# Nanobody design against a Noviherbaspirillum Hpt domain-containing protein

Target sequence: MTPPPVYRCCQPGLLFDAVDRDAVIFLDLAQVFHQETIARFDDIVRASAAGAFADMGYEAHSLKGTVGAVGATGLVQLLRDIETAGLEQRRPCTAEQLAQLQQQLQAARDDMAAFVATLQQPD

Starting nanobody, numbered sequentially along the chain: QVQLVESGGGLVQAGGSLRLSCAASGFIDDVYLAAWYRQAPGKEREWVAAIILAFGVIKYADSVKGRFTISRDNAKNTVYLQMNSLKPEDTAVYYCYVYTDEQYWGQGTQVTVSA

In silico complex, binder last:
């Protein structure tokens, strides 16, 4: 008997339920989630360092949608703050914001991977 | 505080069409997931259709594929379910579901399809 995983950052079950618990579709979405959370983070860091604050804000908005679909409410709030900093305040991310974003995105990827593992177990 | 309100239900003959609407009673931003469910008398609530906005994915229950279309009007922040070629089996209370960091459910709208 395998205990259920503990999800620390997101709620993968929300997305799974939204696709009627279709494991094939969910696996595809999980792969997109993995790729997007890496690529969009890199783009935010690059835009912040370059002073391209409109780009930083647009990338934060895009990533917010991706993490929001998996119920990552802490990430959504952090990305909303970064979006506002870029689009409205024309300010870069702070070092603390980037560290927290990186850490929470990794935690969300770990949560999604743990959920995927439960879908591939026999039982 | 914020409530989802479904409309567009009613009585229709088999083969007919209805369009259901789902709108928030107040401000809702950042809709991530939207779905329709239905519940017939004496049966469990069943999933009908969903749209996963950030991924651009739309999914339907097999029983409604090709007959129902889920959509969203971003400007009006409204979710729709276009139901065509209705059958008596589609008779149910239809519920709207929206996720925005909180889960919102509508109170339901009755759809009755007569033979």
């Amino acid at each position: 008997m395998t205990p259920p995983p503990v999800y620390r950052c997101c709620q993968p079950g929300l997305l799974f339920d939204a696709v009627d618990r279709d494991a094939v579709i969910f696996l595809d979405l999980a792969q997109v989630f993995h790729q997007e959370t890496i690529a969009r983070f890199d783009d935010i860091v690059r835009a912040s360092a370059a002073g391209a604050f409109a780009d930083m804000g647009y990338e934060a908005h895009s990533l917010k949608g991706t993490v929001g679909a998996v119920g990552a409410t802490g990430l959504v709030q952090l990305l909303r703050d970064i979006e506002t900093a870029g689009l409205e305040q024309r300010r870069p991310c702070t070092a603390e914001q980037l560290a927290q974003l990186q850490q929470q995105l990794q935690a969300a990827r770990d949560d999604m991977a743990a959920f995927v593992a439960t879908l591939q177990q026999p039982d | 505080q914020v409530q989802l309100v479904e409309s567009g239900g009613g009585l229709v003959q088999a083969g007919g069409s209805l369009r259901l609407s789902c709108a928030a009673s107040g401000f809702i931003d950042d809709v991530y997931l939207a779905a329709w469910y239905r519940q017939a008398p004496g049966k469990e609530r069943e999933w009908v259709a969903a749209i996963i906005l950030a991924f651009g994915v739309i999914k339907y229950a097999d029983s409604v594929k090709g007959r129902f279309t889920i959509s969203r009007d971003n400007a009006k922040n409204t979710v729709y379910l276009q139901m065509n070629s209705l059958k008596p089996e589609d008779t149910a209370v239809y519920y709207c579901y929206v996720y925005t960091d909180e889960q919102y459910w509508g109170q339901g709208t009755q759809v009755t399809v007569s033979a």

All structures and outcomes below are computed predictions, plausible but never measured.

## 1. V to N at position 57

Following the change of V to N at position 57, the target was predicted to be bound far worse than by the starting design, which remained the incumbent. In CDR2, valine had only grazed target L29, whereas asparagine packed against it, as binder I52 now did. Placing a polar amide against a leucine probably cost more than the closer fit returned.

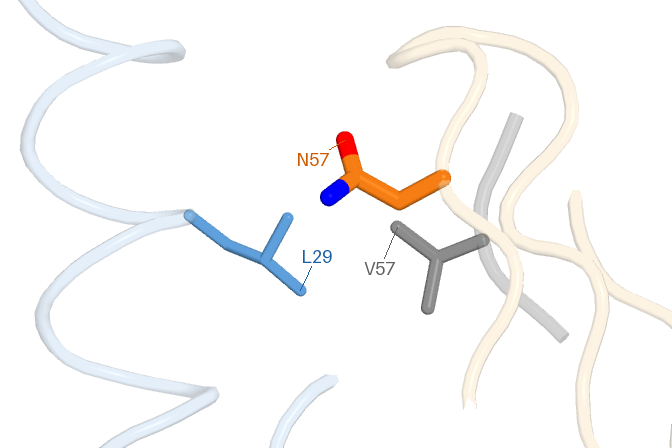
V to N at position 57 beside target L29, with the old side chain gray, the new one orange and target residues blue. Dashes in these pictures mark polar contacts in a single prediction; a bond that most other predictions lack is treated as absent in the text.

## 2. Y to T at position 99

Per the model, Y to T at position 99 probably impaired recognition of the target. The CDR3 tyrosine had rested on target L14 and G71. Threonine, apparently too short, made no lasting contact, and binder L33 also lost target A69.

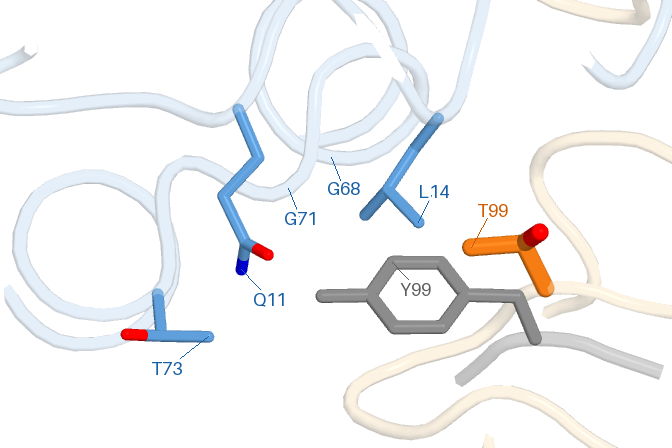
Y to T at position 99, with target L14, G71 and their neighbours.

## 3. F to M at position 55

Relative to the incumbent, F to M at position 55 seemed to disfavor complex formation in the model. The CDR2 phenylalanine had nestled among target L29, V32, F33, T66 and A69. Methionine reached L15 but gave up V32, T66 and A69, suggesting that a flexible chain filled this largely nonpolar patch less well than a ring.

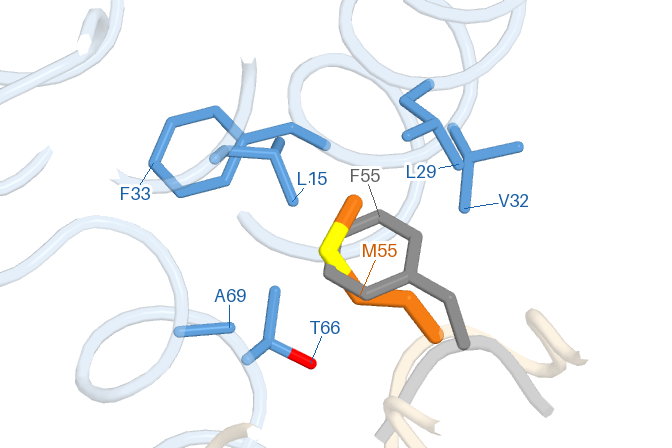
F to M at position 55 among target L15, L29, V32, F33, T66 and A69.

## 4. Y to L at position 99

In this binder, Y to L at position 99 boosted predicted binding, and the mutant became the incumbent. Leucine kept target L14 and exchanged G71 for A69, which binder L33 released. A fully nonpolar side chain long enough to reach L14 appeared to suit the site.

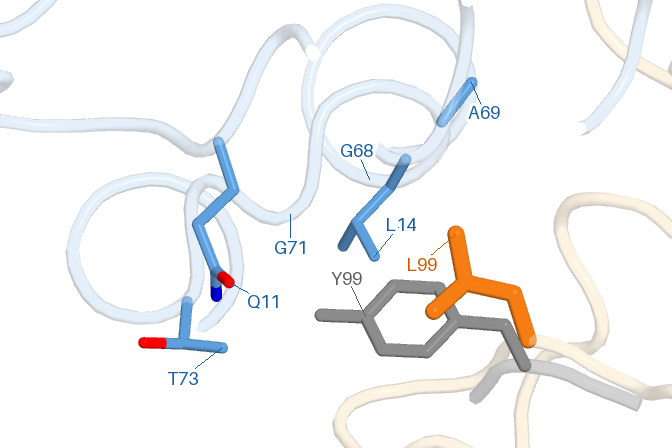
Y to L at position 99 near target L14, A69 and G71.

## 5. A to F at position 50

After A to F at position 50, the target was expected to be held far more weakly than by the incumbent. The CDR2 alanine had just brushed target A18, while phenylalanine reached V19 and I25. Binder Y37 replaced W47 in hydrogen bonding to the target A18 backbone, binder I52 moved from target L15 to L29, and binder F55 lost target A69. The added bulk probably disturbed its neighbours.

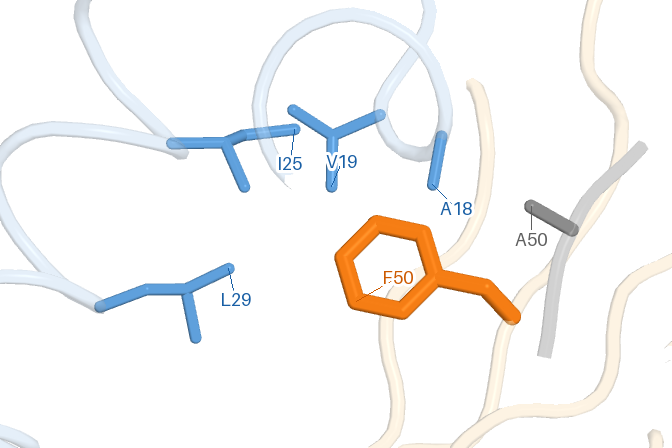
A to F at position 50, with target A18, V19, I25 and L29.

## 6. Q to E at position 103

According to the model, Q to E at position 103 probably enhanced recognition, and the change was carried forward. Both side chains lay against target L14 from CDR3, so the contacts did not explain the gain.

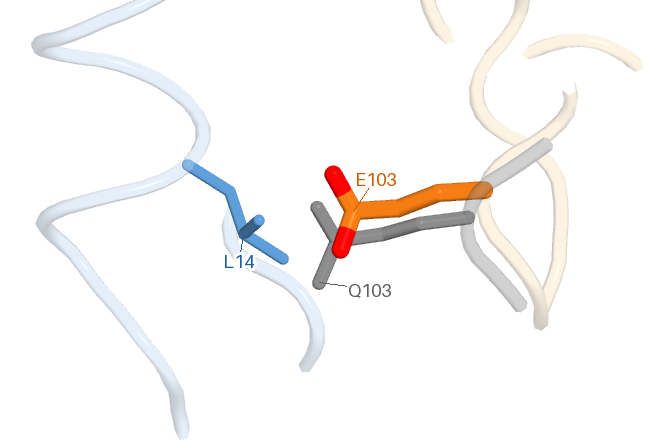
Q to E at position 103 beside target L14.

## 7. Y to S at position 32

Compared with the incumbent, Y to S at position 32 seemed to leave modelled complex formation about the same, and it was not kept. This CDR1 residue retained target G68 and A69, lost V76, and traded packing on G65 for a hydrogen bond to its backbone.

Binder D29 gained a salt bridge to target K64, but binder D101 lost its bridge to target R80. Binder D30 met target H61 while nearing the like-charged E83. These gains and losses may have cancelled.

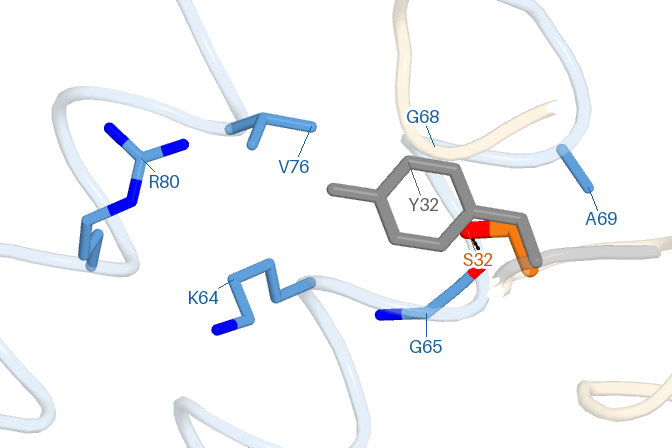
Y to S at position 32, with target K64, G65, G68, A69, V76 and R80.

## 8. Y to F at position 97

In this nanobody, Y to F at position 97 sharply reduced predicted binding. The CDR3 tyrosine's glancing contact with target L14 disappeared, while binder F55 gained target L15. The hydroxyl seemed to matter, although the contacts did not show why.

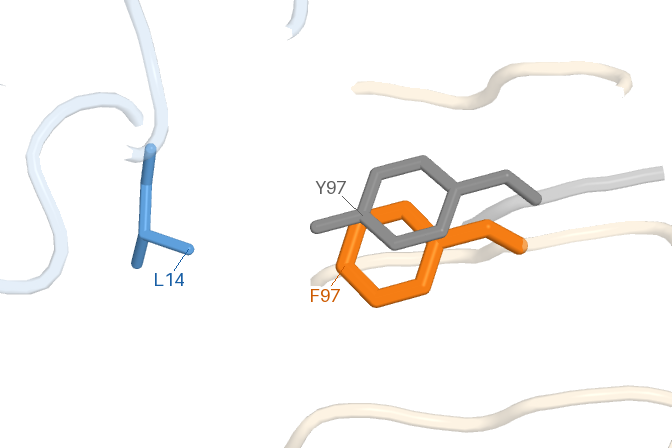
Y to F at position 97 beside target L14.

## 9. L to Y at position 99

Following L to Y at position 99, the target was predicted to be bound worse than by the incumbent. The restored tyrosine kept target L14 and swung from A69 back to G71. Binder Y32 lost target A69, though binder L33 and I52 gained target L14 and A18, respectively. The preference for leucine thus held with binder E103 present.

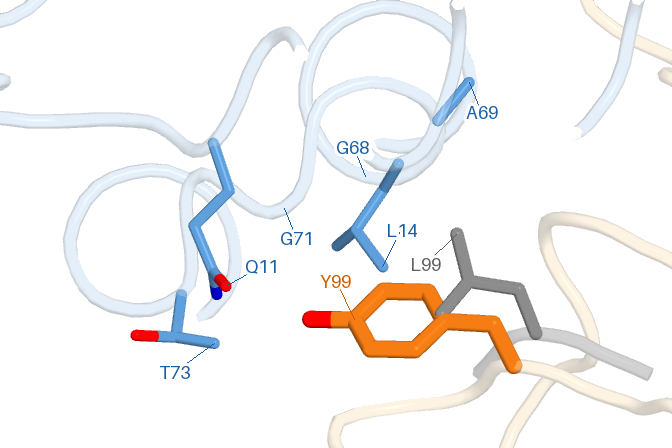
L to Y at position 99 near target L14, A69 and G71.

## 10. T to S at position 100

Per the model, T to S at position 100 probably improved recognition, making this mutant the incumbent. Neither residue steadily touched the target, but binder D30 gained packing against target K64 and a salt bridge to R80. Removing a methyl group from CDR3 may have helped indirectly by letting CDR1 settle.

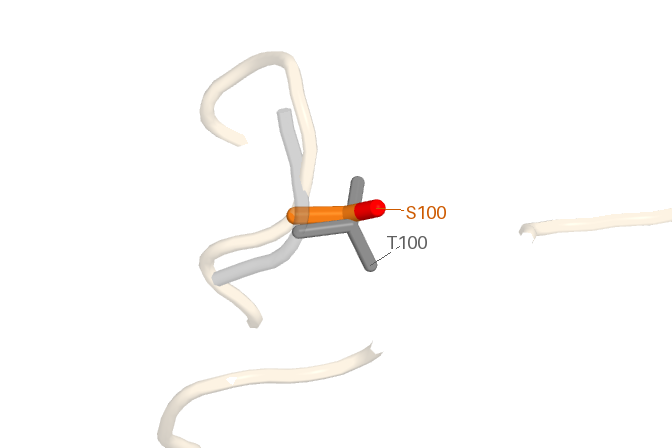
T to S at position 100, with no target residue close enough to be drawn.

## 11. F to M at position 55

Against the updated incumbent, F to M at position 55 seemed to disfavor predicted complex formation strongly. This time methionine kept target L29, V32 and F33 and swapped A69 for T66. Binder Y32 gained a hydrogen bond to target R80 and binder V57 met target L29, but binder E103 left target L14. Methionine had now fallen short in both backgrounds, which pointed to the ring's shape and rigidity.

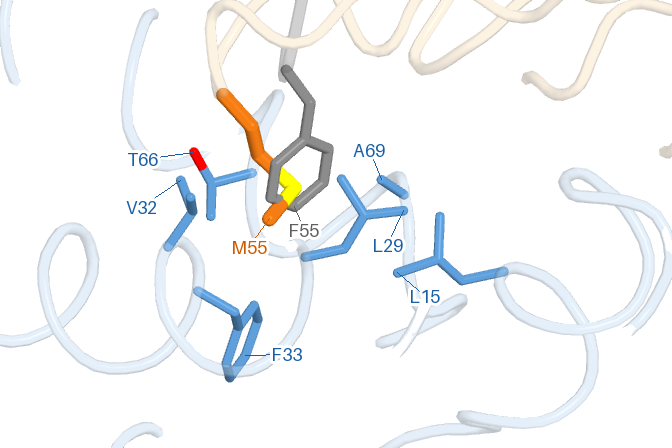
F to M at position 55, with target L29, V32, F33, T66 and A69.

## 12. L to F at position 99

In this binder, L to F at position 99 scarcely altered predicted binding, so leucine stayed. Phenylalanine lay on target L14 and G71 in place of L14 and A69. Binder L33 gained target L14, L15 and A69, perhaps offsetting the release of target K64 and R80 by binder D30 and of target A69 by binder Y32. Since phenylalanine matched leucine, tyrosine's drawback was plausibly its hydroxyl.

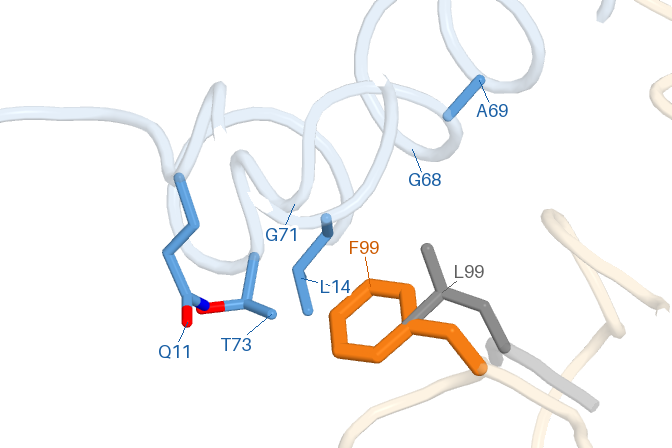
L to F at position 99 near target L14, A69 and G71.

## 13. I to V at position 52

After I to V at position 52, the target was expected to be bound about as well as by the incumbent, which was retained. Both CDR2 side chains leaned on target L15, so isoleucine's extra carbon appeared dispensable.

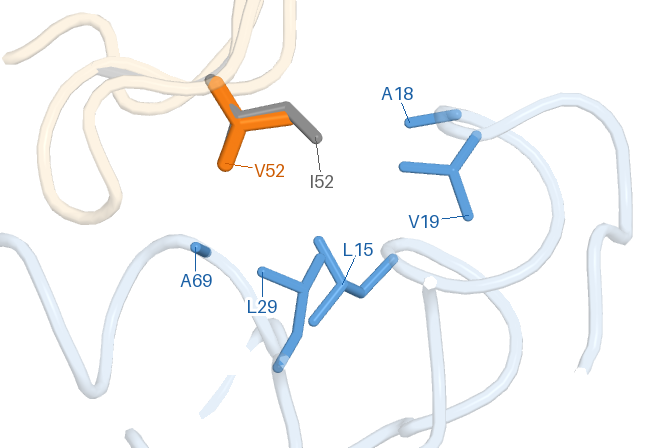
I to V at position 52, with target L15, A18, V19, L29 and A69.

## 14. D to L at position 30

The model indicated that D to L at position 30 probably impaired recognition. The CDR1 aspartate had formed salt bridges with target K64 and R80, whereas leucine merely skimmed H61 and K64. This basic patch seemed to call for a negative charge.

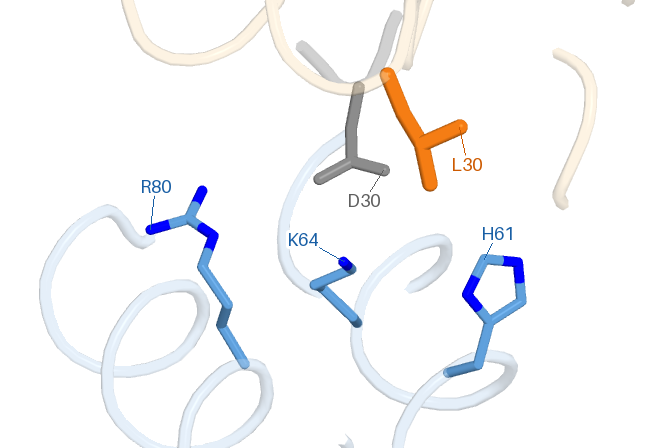
D to L at position 30, with target H61, K64 and R80.

## 15. D to T at position 101

Relative to the incumbent, D to T at position 101 appeared to disfavor computed complex formation. The salt bridge from CDR3 to target R80 gave way to faint contacts with T73 and R80, and binder D30 stopped packing against target K64. A neutral hydroxyl was presumably a poor substitute for the carboxylate.

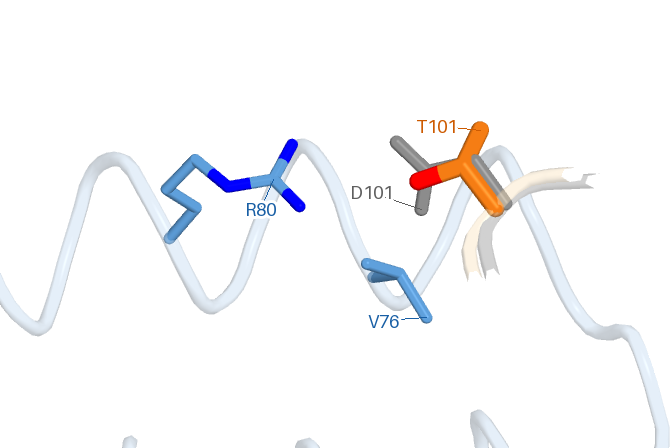
D to T at position 101 near target V76 and R80.

## 16. D to W at position 101

In this nanobody, D to W at position 101 greatly reduced predicted binding. Tryptophan spread over target V76, Q77 and R80, but the salt bridge was gone, and binder D30 again lost its packing against target K64. Extra surface apparently could not replace charge.

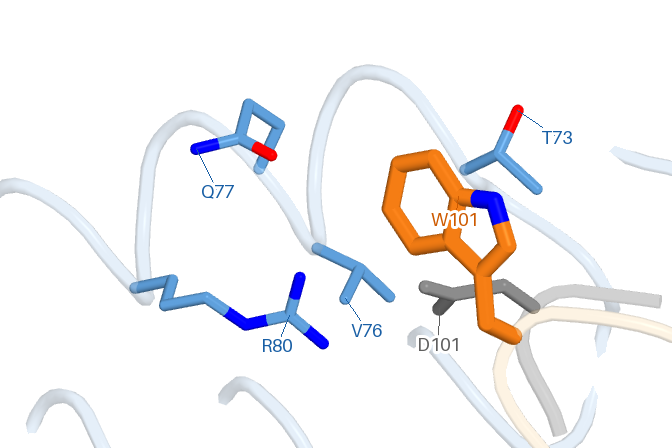
D to W at position 101, with target T73, V76, Q77 and R80.

## 17. I to S at position 52

Following I to S at position 52, the target was predicted to be bound far worse than by the incumbent. Serine lost target L15. Although binder V57 gained target L29, other binder-to-target contacts vanished: the hydrogen bond from W47 to the A18 backbone, the salt bridge from K59 to D22, and the packing of D30 against K64. Given that valine was tolerated, a branched nonpolar residue here probably anchored the surrounding interface.

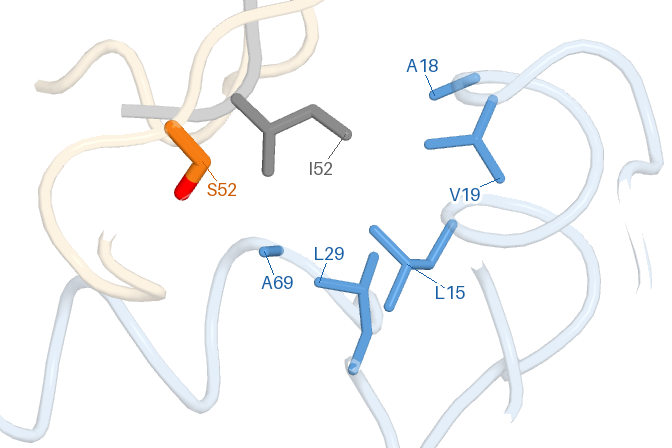
I to S at position 52, with target L15, A18, V19, L29 and A69.

## The final design

The best design combined Y to L at position 99, T to S at position 100 and Q to E at position 103, all in CDR3. It was predicted to bind far better than the starting nanobody, and its interface was modelled with confidence.

Final sequence: QVQLVESGGGLVQAGGSLRLSCAASGFIDDVYLAAWYRQAPGKEREWVAAIILAFGVIKYADSVKGRFTISRDNAKNTVYLQMNSLKPEDTAVYYCYVLSDEEYWGQGTQVTVSA

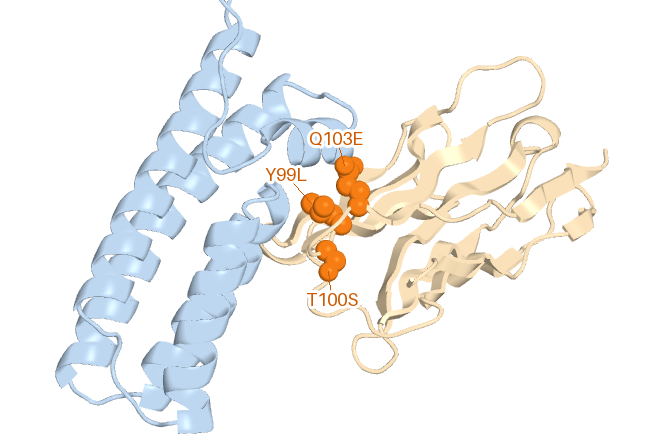
The final complex, with the target pale blue, the binder pale orange and the side chains that differ from the start as orange spheres.

## What this target wanted from a binder

The predictions favored nonpolar side chains against the target's helices. Binder position 55 did best with phenylalanine on target L29, V32, F33 and A69. Position 52 took isoleucine or valine on target L15, and position 99 took leucine or phenylalanine on target L14.

They also favored aspartates at binder positions 30 and 101, facing the basic patch of target K64 and R80. Binder Y97, S100 and E103 were preferred for less evident reasons, while position 32 accepted tyrosine or serine. Binder W47 and K59 made polar contacts with target A18 and D22 but were never varied.

In the model, the choices to avoid were serine at 52, asparagine at 57, threonine or tyrosine at 99, methionine at 55, phenylalanine at 50 or 97, and loss of the negative charge at 30 or 101.